Substitutions in a nanobody designed against dynein light chain

Target, dynein light chain from Clupeocephala: MAETVDGKKEDADYKRVQSFPLIRHTDMPEEMRVETMELCVTACEKFASNNESAAKMIKESMDKKFGSSWHVVIGEGFGFEVSHEVKNLLYMFFGGSLAVCVWKCS

Starting nanobody, numbered sequentially along its chain: QLQLQESGPGLVKPSETLSLTCTVSGGSILTKGHFWGWIRQPPGKGLEWIGHIRSTGYAYYEPSLENRVTISVDTSKNQFSLKLSSVTAADTAVYYCARINLWGDIDHRGQGTLVTVSS

Backbone model:
């Protein structure tokens, strides 16, 4: 976001950007990326105070839609390193600080 | 063809509540991958985000307005709405409703409605 130099505008833009999901890393093809991102956002909105329920919804939907076995971690301040099937990883943020990591590994 | 149309009173008295409705036609408010938002442009100034809502009912608000703003969705009427309480002259603006994609880009916007706060 390189549209402003005003400190007031920068604060507003920063806050607005945090109101949208942000992909940090994914190797998913475009259509799969959009579907997975939408699912993750919907789960986090629906279960805003229950990460376990959000993760369960994501895993169950991904298993049904793209085959098992999917794994989901949701939280703040974690690092991760996983083995995953190629083109089956998405790592995004919801609300600026809530990390959502979704991957397939049989 | 998707269309968004703002409606509501163009004149609101100070200290009262500004209330606007956006009617969505040619498409569904339940469409995946979108947010439904309100933005405004005060006279002589740039666009300001007010907030947006998902069809889930989950709402996002500009922090400086958070204590005065409510955005809601009525999926049965294919509408979403804005209520801004305790208005002052500083709330005079052209108000737009918009559809926003997951990346924050506006892909459709209404033509806007002027709301004047005046005695």
């Amino acid at each position: 976001m390189a549209e402003t130099v005003d400190g007031k505008k920068e604060d507003a833009d920063y806050k607005r950007v945090q109101s949208f999901p942000l992909i940090r890393h994914t190797d998913m093809p475009e259509e799969m990326r959009v579907e997975t991102m939408e699912l993750c956002v919907t789960a986090c909105e629906k279960f805003a105070s229950n990460n376990e329920s959000a993760a369960k919804m994501i895993k169950e939907s991904m298993d049904k839609k793209f085959g098992s076995s999917w794994h989901v971690v949701i939280g703040e301040g974690f690092g991760f390193e996983v083995s995953h099937e190629v083109k089956n990883l998405l790592y995004m943020f919801f609300g600026g600080s809530l990390a959502v990591c979704v991957w397939k590994c049989s | 063809q998707l269309q968004l149309q703002e409606s509501g009173p163009g004149l609101v008295k100070p200290s009262e509540t500004l209330s606007l409705t956006c009617t969505v036609s040619g498409g569904s408010i339940l469409t995946k991958g979108h947010f439904w938002g309100w933005i405004r442009q005060p006279p002589g100034k740039g666009l300001e985000w007010i907030g947006h809502i998902r069809s889930t009912g989950y709402a996002y608000y500009e922090p400086s307005l958070e204590n005065r703003v409510t955005i809601s969705v009525d999926t049965s009427k294919n509408q979403f709405s804005l209520k801004l309480s305790s208005v002052t002259a500083a709330d005079t603006a052209v108000y737009y409703c918009a559809r926003i994609n997951l990346w924050g880009d506006i892909d459709h916007r209404g033509q806007g409605t002027l709301v004047t706060v005046s005695s």

All structures and binding outcomes described here were computed, and none was measured.

1. The first mutant had tyrosine in place of the nanobody's Phe35, in CDR1, and tyrosine in place of Leu102, in CDR3. Predicted binding was improved over the starting design. Phe35 had rested against target Phe20 and Pro21; Tyr35 kept the Phe20 contact and hydrogen-bonded to the backbone of target Ser19. Tyr102, like the leucine, lay against target Pro21 and Met37, but turned a simple contact with Glu38 into a hydrogen bond. The nanobody also shifted, so neither new hydroxyl could be given sole credit. This mutant became the parent, the design on which further substitutions were made and judged.

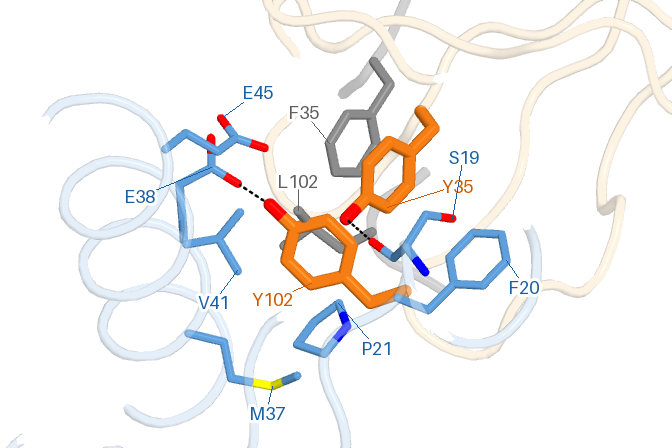
Tyrosines in place of Phe35 and Leu102 near target Ser19, Phe20, Pro21, Met37 and Glu38, with old side chains gray, new ones orange and target residues blue. Each close-up shows one of several predicted models, with close polar atoms joined by dashes; some don't hold up in repeat predictions, and the text doesn't count them.

2. Isoleucine in place of Arg54, in CDR2, together with asparagine in place of Tyr102, made the modelled interaction much weaker. Arg54 had formed salt bridges with target Glu38 and Glu45, hydrogen-bonded to Thr42 and leaned on Val41. Short and uncharged, isoleucine only grazed Val41. The nanobody sat differently, with Asn102 bonding to target Arg33 and the Ile23 backbone. Losing the arginine's polar network probably contributed.

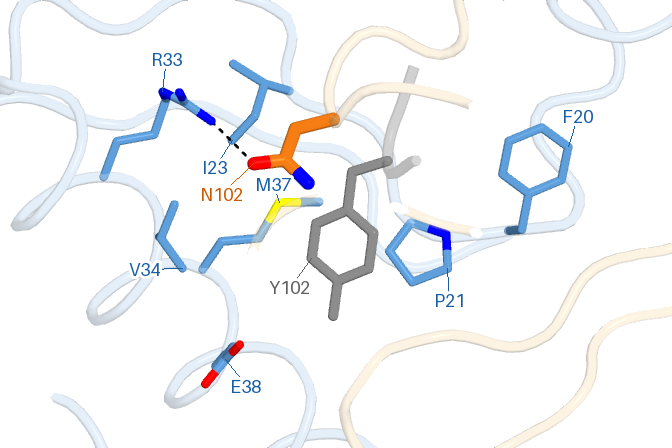
Asparagine in place of Tyr102, with target Ile23, Arg33, Met37 and Glu38.

3. With asparagine in place of Tyr58, in CDR2, predicted binding was reduced. Both side chains lay against target Glu45, so the contacts alone did not explain the difference. A broad aromatic ring may have covered that surface better than a small amide. The parent kept Tyr58.

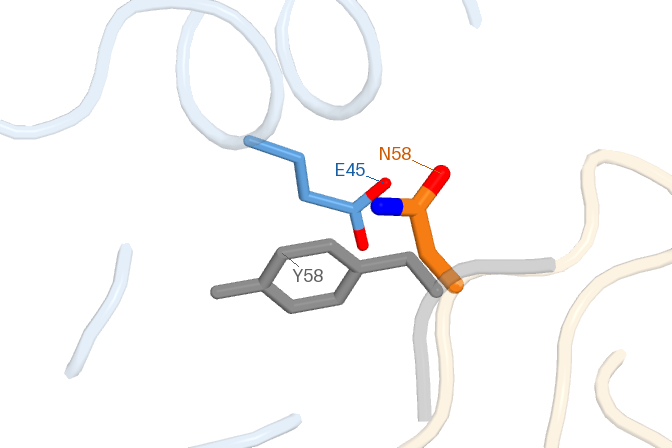
Asparagine in place of Tyr58, beside target Glu45.

4. Tyrosine in place of Ile106, in CDR3, was predicted to boost binding. The isoleucine had made no consistent contact with the target, whereas the tyrosine lay against target Arg16 and hydrogen-bonded to it. Tyrosine suits an arginine neighbour because it offers both a flat ring and an oxygen that can accept a hydrogen bond, which probably explained the gain. Tyr106 joined Tyr35 and Tyr102 in the new parent.

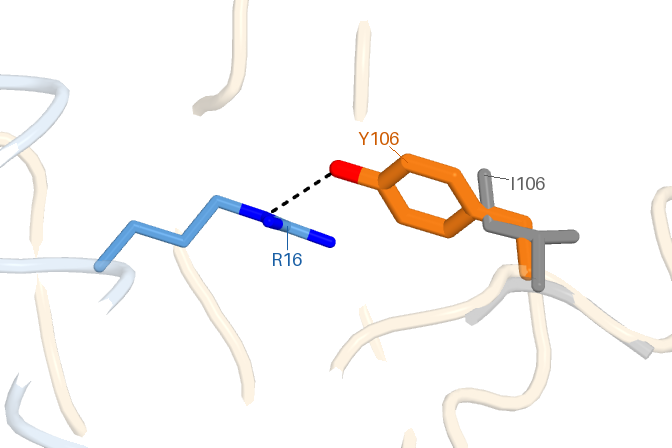
Tyrosine in place of Ile106, beside target Arg16.

5. A mutant with leucine in place of Arg54 and phenylalanine in place of Tyr102 was expected to be a weaker binder. Leucine lost the arginine's bonds to target Glu38, Thr42 and Glu45 and merely brushed Val41. Phenylalanine still touched target Met37 and Glu38 but had no hydroxyl for the glutamate, and in a different binding orientation its backbone paired with that of target Ile23. Both substitutions removed polar contacts, so either could have been costly.

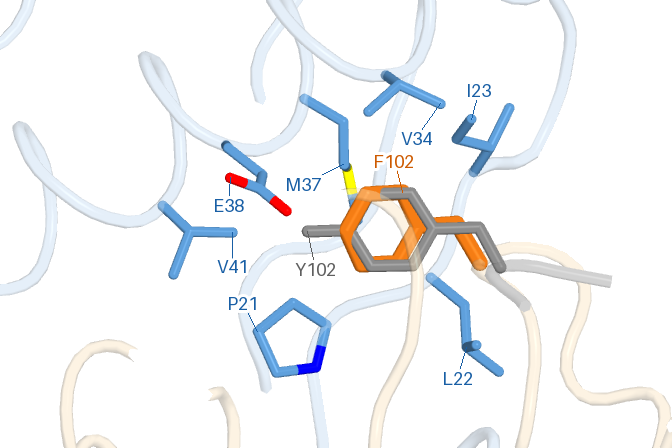
Phenylalanine in place of Tyr102, with target Pro21, Ile23, Met37 and Glu38.

6. Asparagine in place of Lys32, in CDR1, was combined with phenylalanine in place of Tyr106, and predicted binding was greatly reduced. Asn32 stayed against target Glu38 but could not replace the lysine's salt bridge to Glu35. Phe106 lost both the hydrogen bond and the packing with target Arg16, suggesting that the hydroxyl had helped hold the ring there. The costs of the two losses could not be separated.

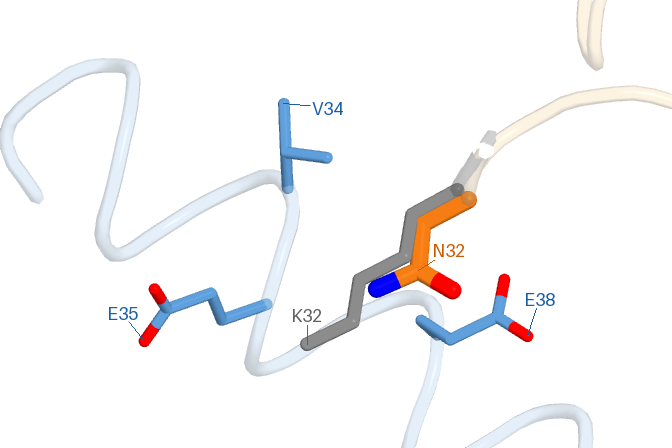
Asparagine in place of Lys32, with target Val34, Glu35 and Glu38.

7. Pairing asparagine in place of Lys32 with aspartate in place of Tyr102 was predicted to diminish binding sharply. The salt bridge to target Glu35 disappeared, as did the tyrosine's contacts with Pro21 and Glu38. Asp102 formed a salt bridge with target Arg33, but the nanobody moved, and its Tyr35 came away from target Ser19 and Phe20. One new charge pair apparently could not repay the disruption around it.

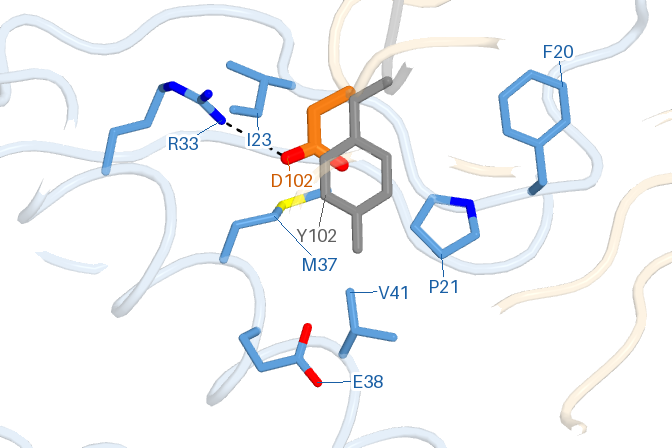
Aspartate in place of Tyr102, with target Pro21, Ile23, Arg33 and Met37.

8. With asparagine in place of Tyr35 and valine in place of Tyr58, the modelled interaction got weaker. Asn35 scarcely reached target Phe20 and made no bond to the Ser19 backbone, while Val58 still met target Glu45. Contacts changed elsewhere too: the nanobody's Arg54 gave up target Glu38 and Thr42 and bonded to the Ser19 backbone. One or both rings may therefore have helped position neighbouring side chains.

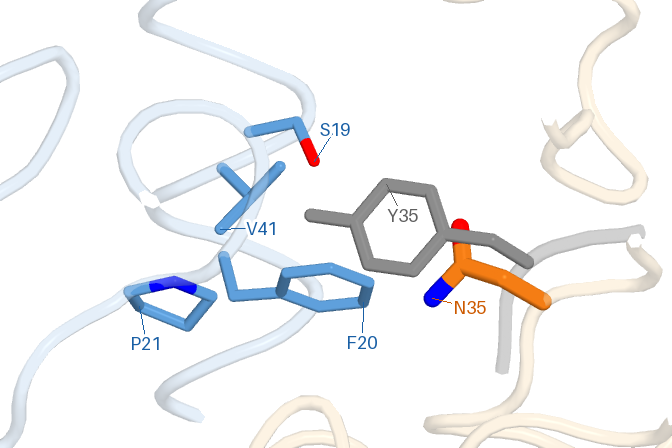
Asparagine in place of Tyr35, with target Ser19, Phe20 and Pro21.

9. Serine in place of Tyr58 and tryptophan in place of Tyr106 gave what was expected to be a much weaker binder. Serine gained a hydrogen bond to target Glu45, though it offered far less surface than the ring. Tryptophan did not settle against target Arg16, and the backbone of nanobody Gly104 lost its bond to that arginine as well. As with phenylalanine, an aromatic ring alone seemed insufficient to engage the target from position 106.

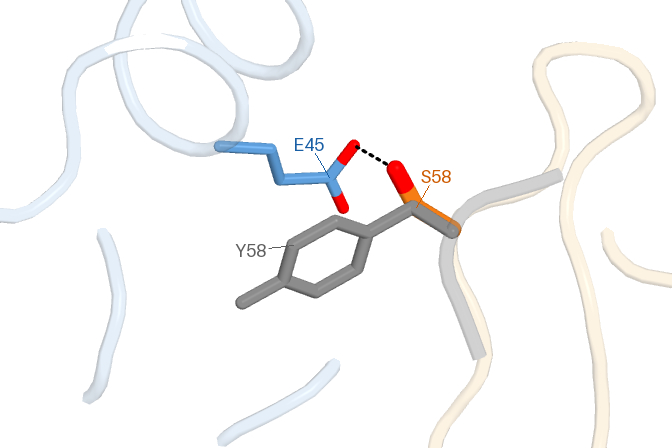
Serine in place of Tyr58, beside target Glu45.

10. Arginine in place of Tyr58 left predicted binding greatly reduced. The arginine touched target Glu45, as the tyrosine had, but formed no salt bridge with it, and the nanobody shifted on the target. That glutamate already had a partner in the nanobody's Arg54, so a second positive side chain may have been hard to accommodate. Placing opposite charges near each other does not ensure that they pair.

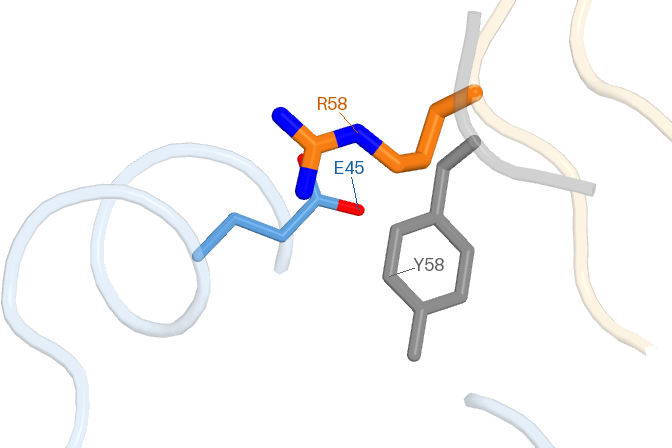
Arginine in place of Tyr58, beside target Glu45.

11. The next mutant carried asparagine in place of Gly33, in CDR1, and asparagine in place of Arg54. Its modelled interaction was far weaker. In the parent, the Gly33 backbone hydrogen-bonded to target Glu38, and Arg54 bridged that glutamate and Glu45. The mutant could not be placed reliably on the target, so its contacts were unknown. Asparagine lacks arginine's reach and charge, and replacing a glycine can strain a loop; either might have mattered.

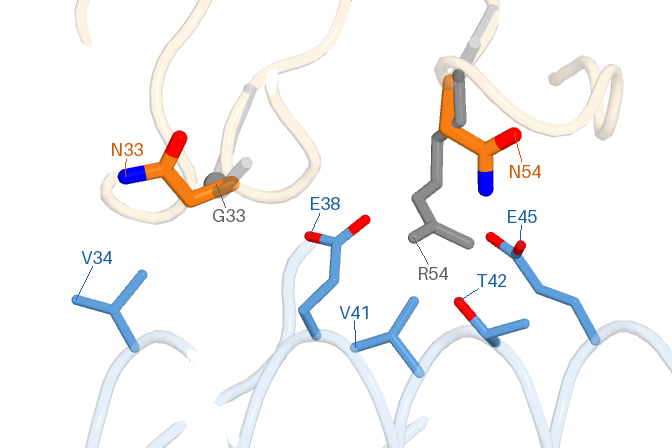
Asparagines in place of Gly33 and Arg54, overlaid on the parent's pose, with target Glu38, Thr42 and Glu45.

12. Valine in place of Tyr35, along with leucine in place of Arg54, was predicted to diminish binding severely. No dependable structure of the complex emerged. Neither hydrocarbon side chain could have supplied the parent's bonds to target Ser19, Glu38, Thr42 and Glu45, which suggested that this part of the site needed polar partners as well as packing.

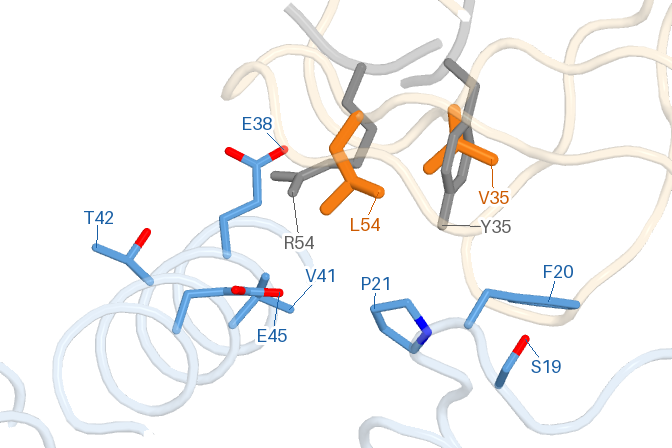
Valine in place of Tyr35 and leucine in place of Arg54, with target Ser19, Phe20, Glu38 and Glu45.

13. Leucine in place of Tyr58 made the modelled interaction much weaker. Leucine still rested on target Glu45, and the nanobody's Glu66 even gained a salt bridge to target Lys15, so the contacts did not account for the result. Taken with the asparagine and arginine mutants, it suggested that something particular to tyrosine, perhaps its flat shape, suited this position. The parent remained mutant 4.

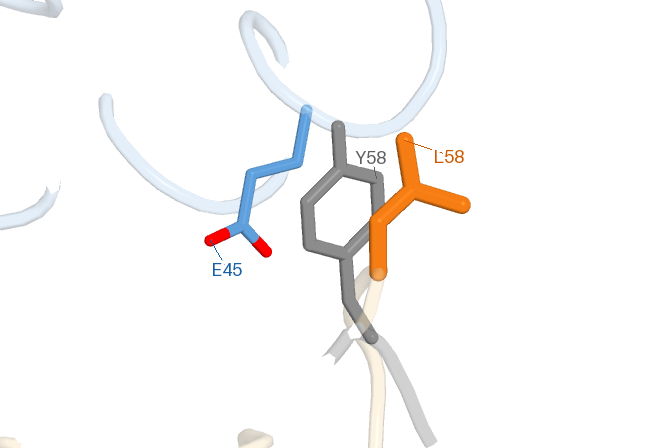
Leucine in place of Tyr58, beside target Glu45.

14. With arginine in place of Ser55, in CDR2, and leucine in place of Tyr102, predicted binding was improved. Ser55 had no lasting contact with the target, but the longer arginine formed a salt bridge with target Glu38. Leucine gave up the tyrosine's hydrogen bond to that glutamate and lay against the nonpolar target residues Pro21, Val34 and Met37. Nanobody Tyr60 and Trp103 also gained packing against target Glu45 and Met37, respectively. Both substitutions passed into the new parent.

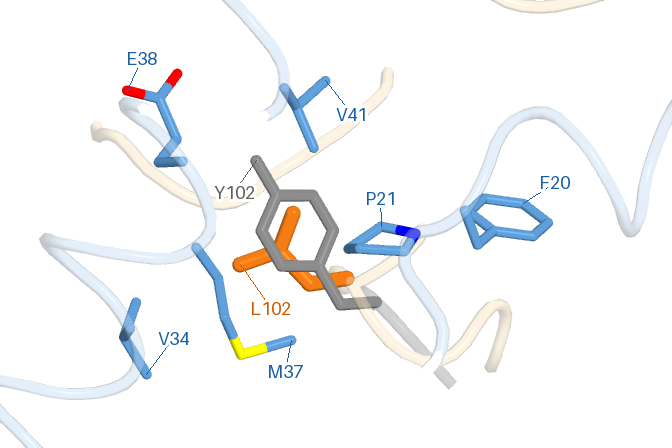
Leucine in place of Tyr102, with target Pro21, Val34, Met37 and Glu38.

15. Threonine in place of Lys32 and tyrosine in place of Asn101, in CDR3, were together predicted to diminish binding. Threonine kept the contact with target Glu38 but lost the salt bridge to Glu35. Tyr101, like the asparagine, only skimmed target Phe20, so its bulk added no evident contact. Elsewhere, CDR3 lost some packing on target Val34 and Met37 and a hydrogen bond to Arg16, perhaps because the loop had been disturbed.

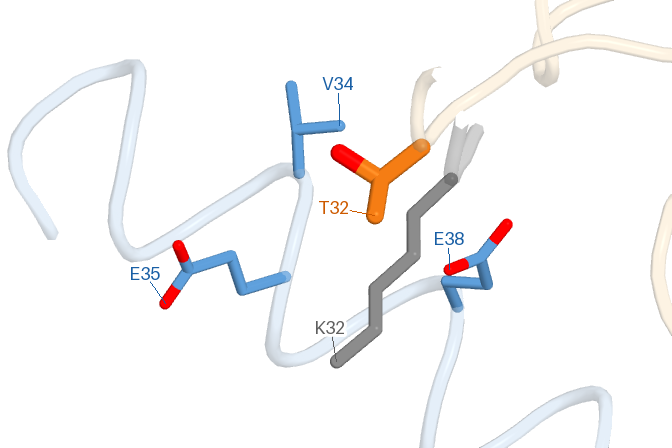
Threonine in place of Lys32, with target Val34, Glu35 and Glu38.

16. Tyrosine in place of Leu102, this time alone, reduced predicted binding. The hydrogen bond to target Glu38 returned, but the Val34 contact went, along with the packing that nanobody Tyr60 and Trp103 had gained in mutant 14. With the nanobody's Arg55 present to engage the glutamate, a close hydrophobic fit was apparently worth more than another polar bond. Leu102 stayed.

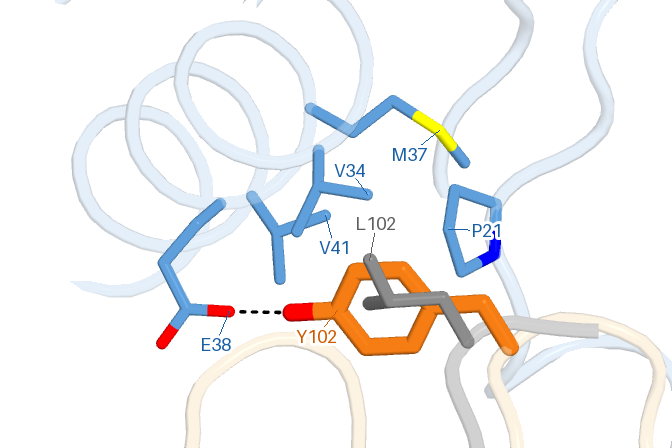
Tyrosine in place of Leu102, with target Pro21, Val34, Met37 and Glu38.

17. A mutant bearing glutamate in place of Arg54 and glutamate in place of Gly104, in CDR3, was expected to be a far weaker binder. Its position on the target was too uncertain to assign contacts. In the parent's arrangement, Glu54 would have faced target Glu38 and Glu45, probably turning attraction into repulsion. A side chain at position 104 might also have upset the backbone hydrogen bond that glycine made to target Arg16.

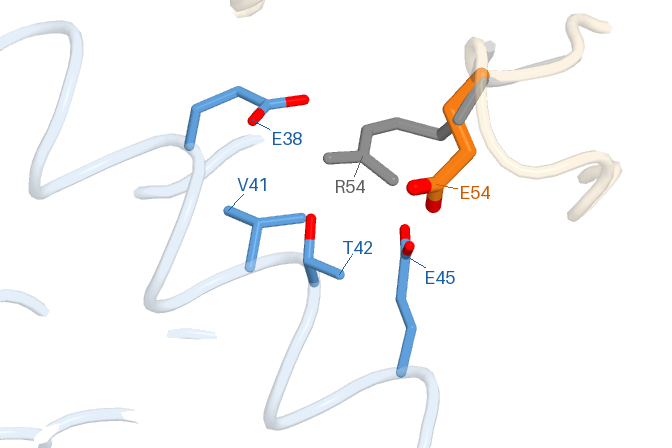
Glutamate in place of Arg54, overlaid on the parent's pose, with target Glu38, Val41, Thr42 and Glu45.

18. With lysine in place of Arg54, the modelled interaction got much weaker. Lysine preserved the salt bridge to target Glu45 and the hydrogen bond to Thr42, but lost Glu38 and Val41. This single substitution indicated that positive charge was not enough. Arginine's broad guanidinium group can bond in several directions, and probably spanned the two glutamates as lysine's single amino group could not.

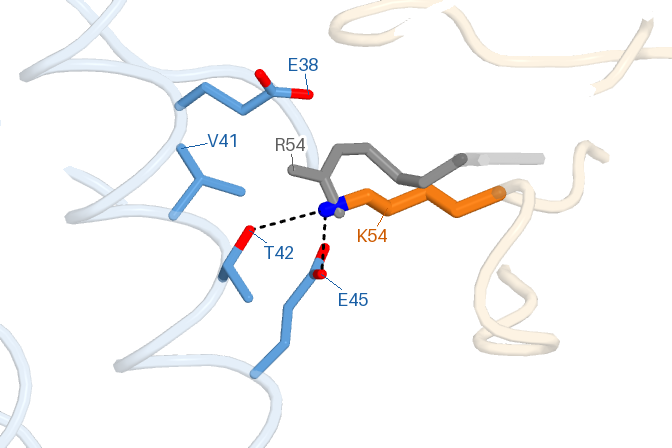
Lysine in place of Arg54, with target Glu38, Val41, Thr42 and Glu45.

19. Phenylalanine in place of Tyr35 was predicted to diminish binding. The ring still lay against target Phe20, but the hydrogen bond to the Ser19 backbone was gone. Because the side chains differ only by a hydroxyl, that bond was the likely source of tyrosine's advantage, a point the paired substitutions of mutant 1 had left open. Tyr35 was retained.

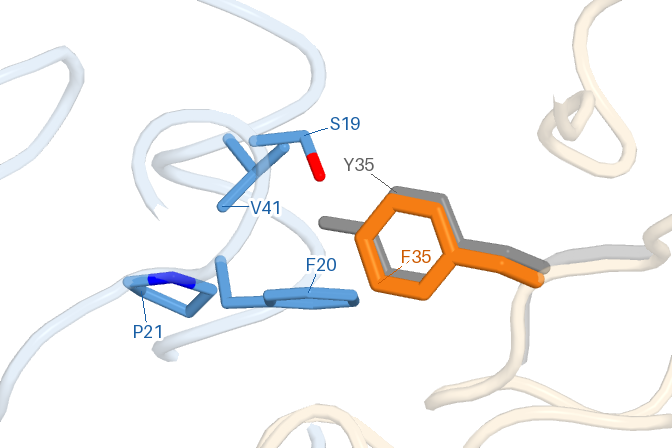
Phenylalanine in place of Tyr35, with target Ser19, Phe20 and Pro21.

The best design overall was mutant 14, whose predicted binding was greatly improved over the start and whose interface was modelled with confidence. It carried tyrosine in place of Phe35, arginine in place of Ser55 and tyrosine in place of Ile106, while position 102 had returned to leucine.

Final sequence: QLQLQESGPGLVKPSETLSLTCTVSGGSILTKGHYWGWIRQPPGKGLEWIGHIRRTGYAYYEPSLENRVTISVDTSKNQFSLKLSSVTAADTAVYYCARINLWGDYDHRGQGTLVTVSS

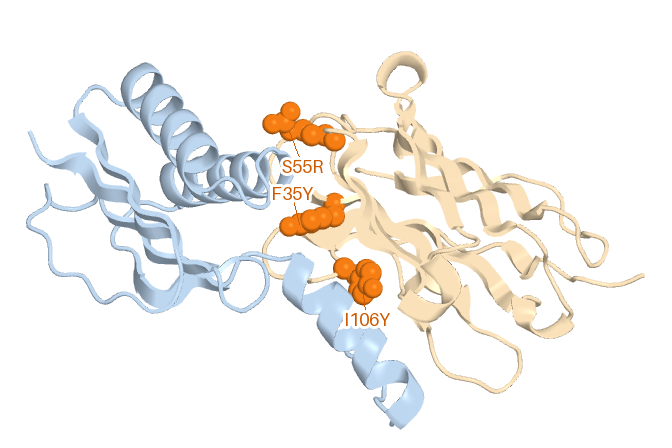
The whole final complex, with the target pale blue, the nanobody pale orange and side chains that differ from the start as orange spheres.

Against this target, the predictions favored positive side chains facing the acidic helix that bears Glu35, Glu38 and Glu45. The clearest need was arginine at nanobody position 54, supported by salt bridges from Lys32 and Arg55, although neither of those was changed alone. They also favored three nanobody tyrosines: at 35 for target Ser19 and Phe20, at 58 against Glu45, and at 106 for Arg16. With Arg55 present, leucine was preferred to tyrosine at 102, on the target's nonpolar patch of Pro21, Val34 and Met37. Nanobody Trp49, His52, Tyr60, Pro63, Ile100 and Trp103 also lined the interface but were never varied.

The predictions argued against replacing the nanobody's Arg54, even with lysine, against exchanging those three tyrosines for small, aliphatic or charged residues, and against removing the hydroxyl at 35 and probably at 106. Keeping its Gly33 and Gly104 also looked prudent, though each was replaced only together with Arg54.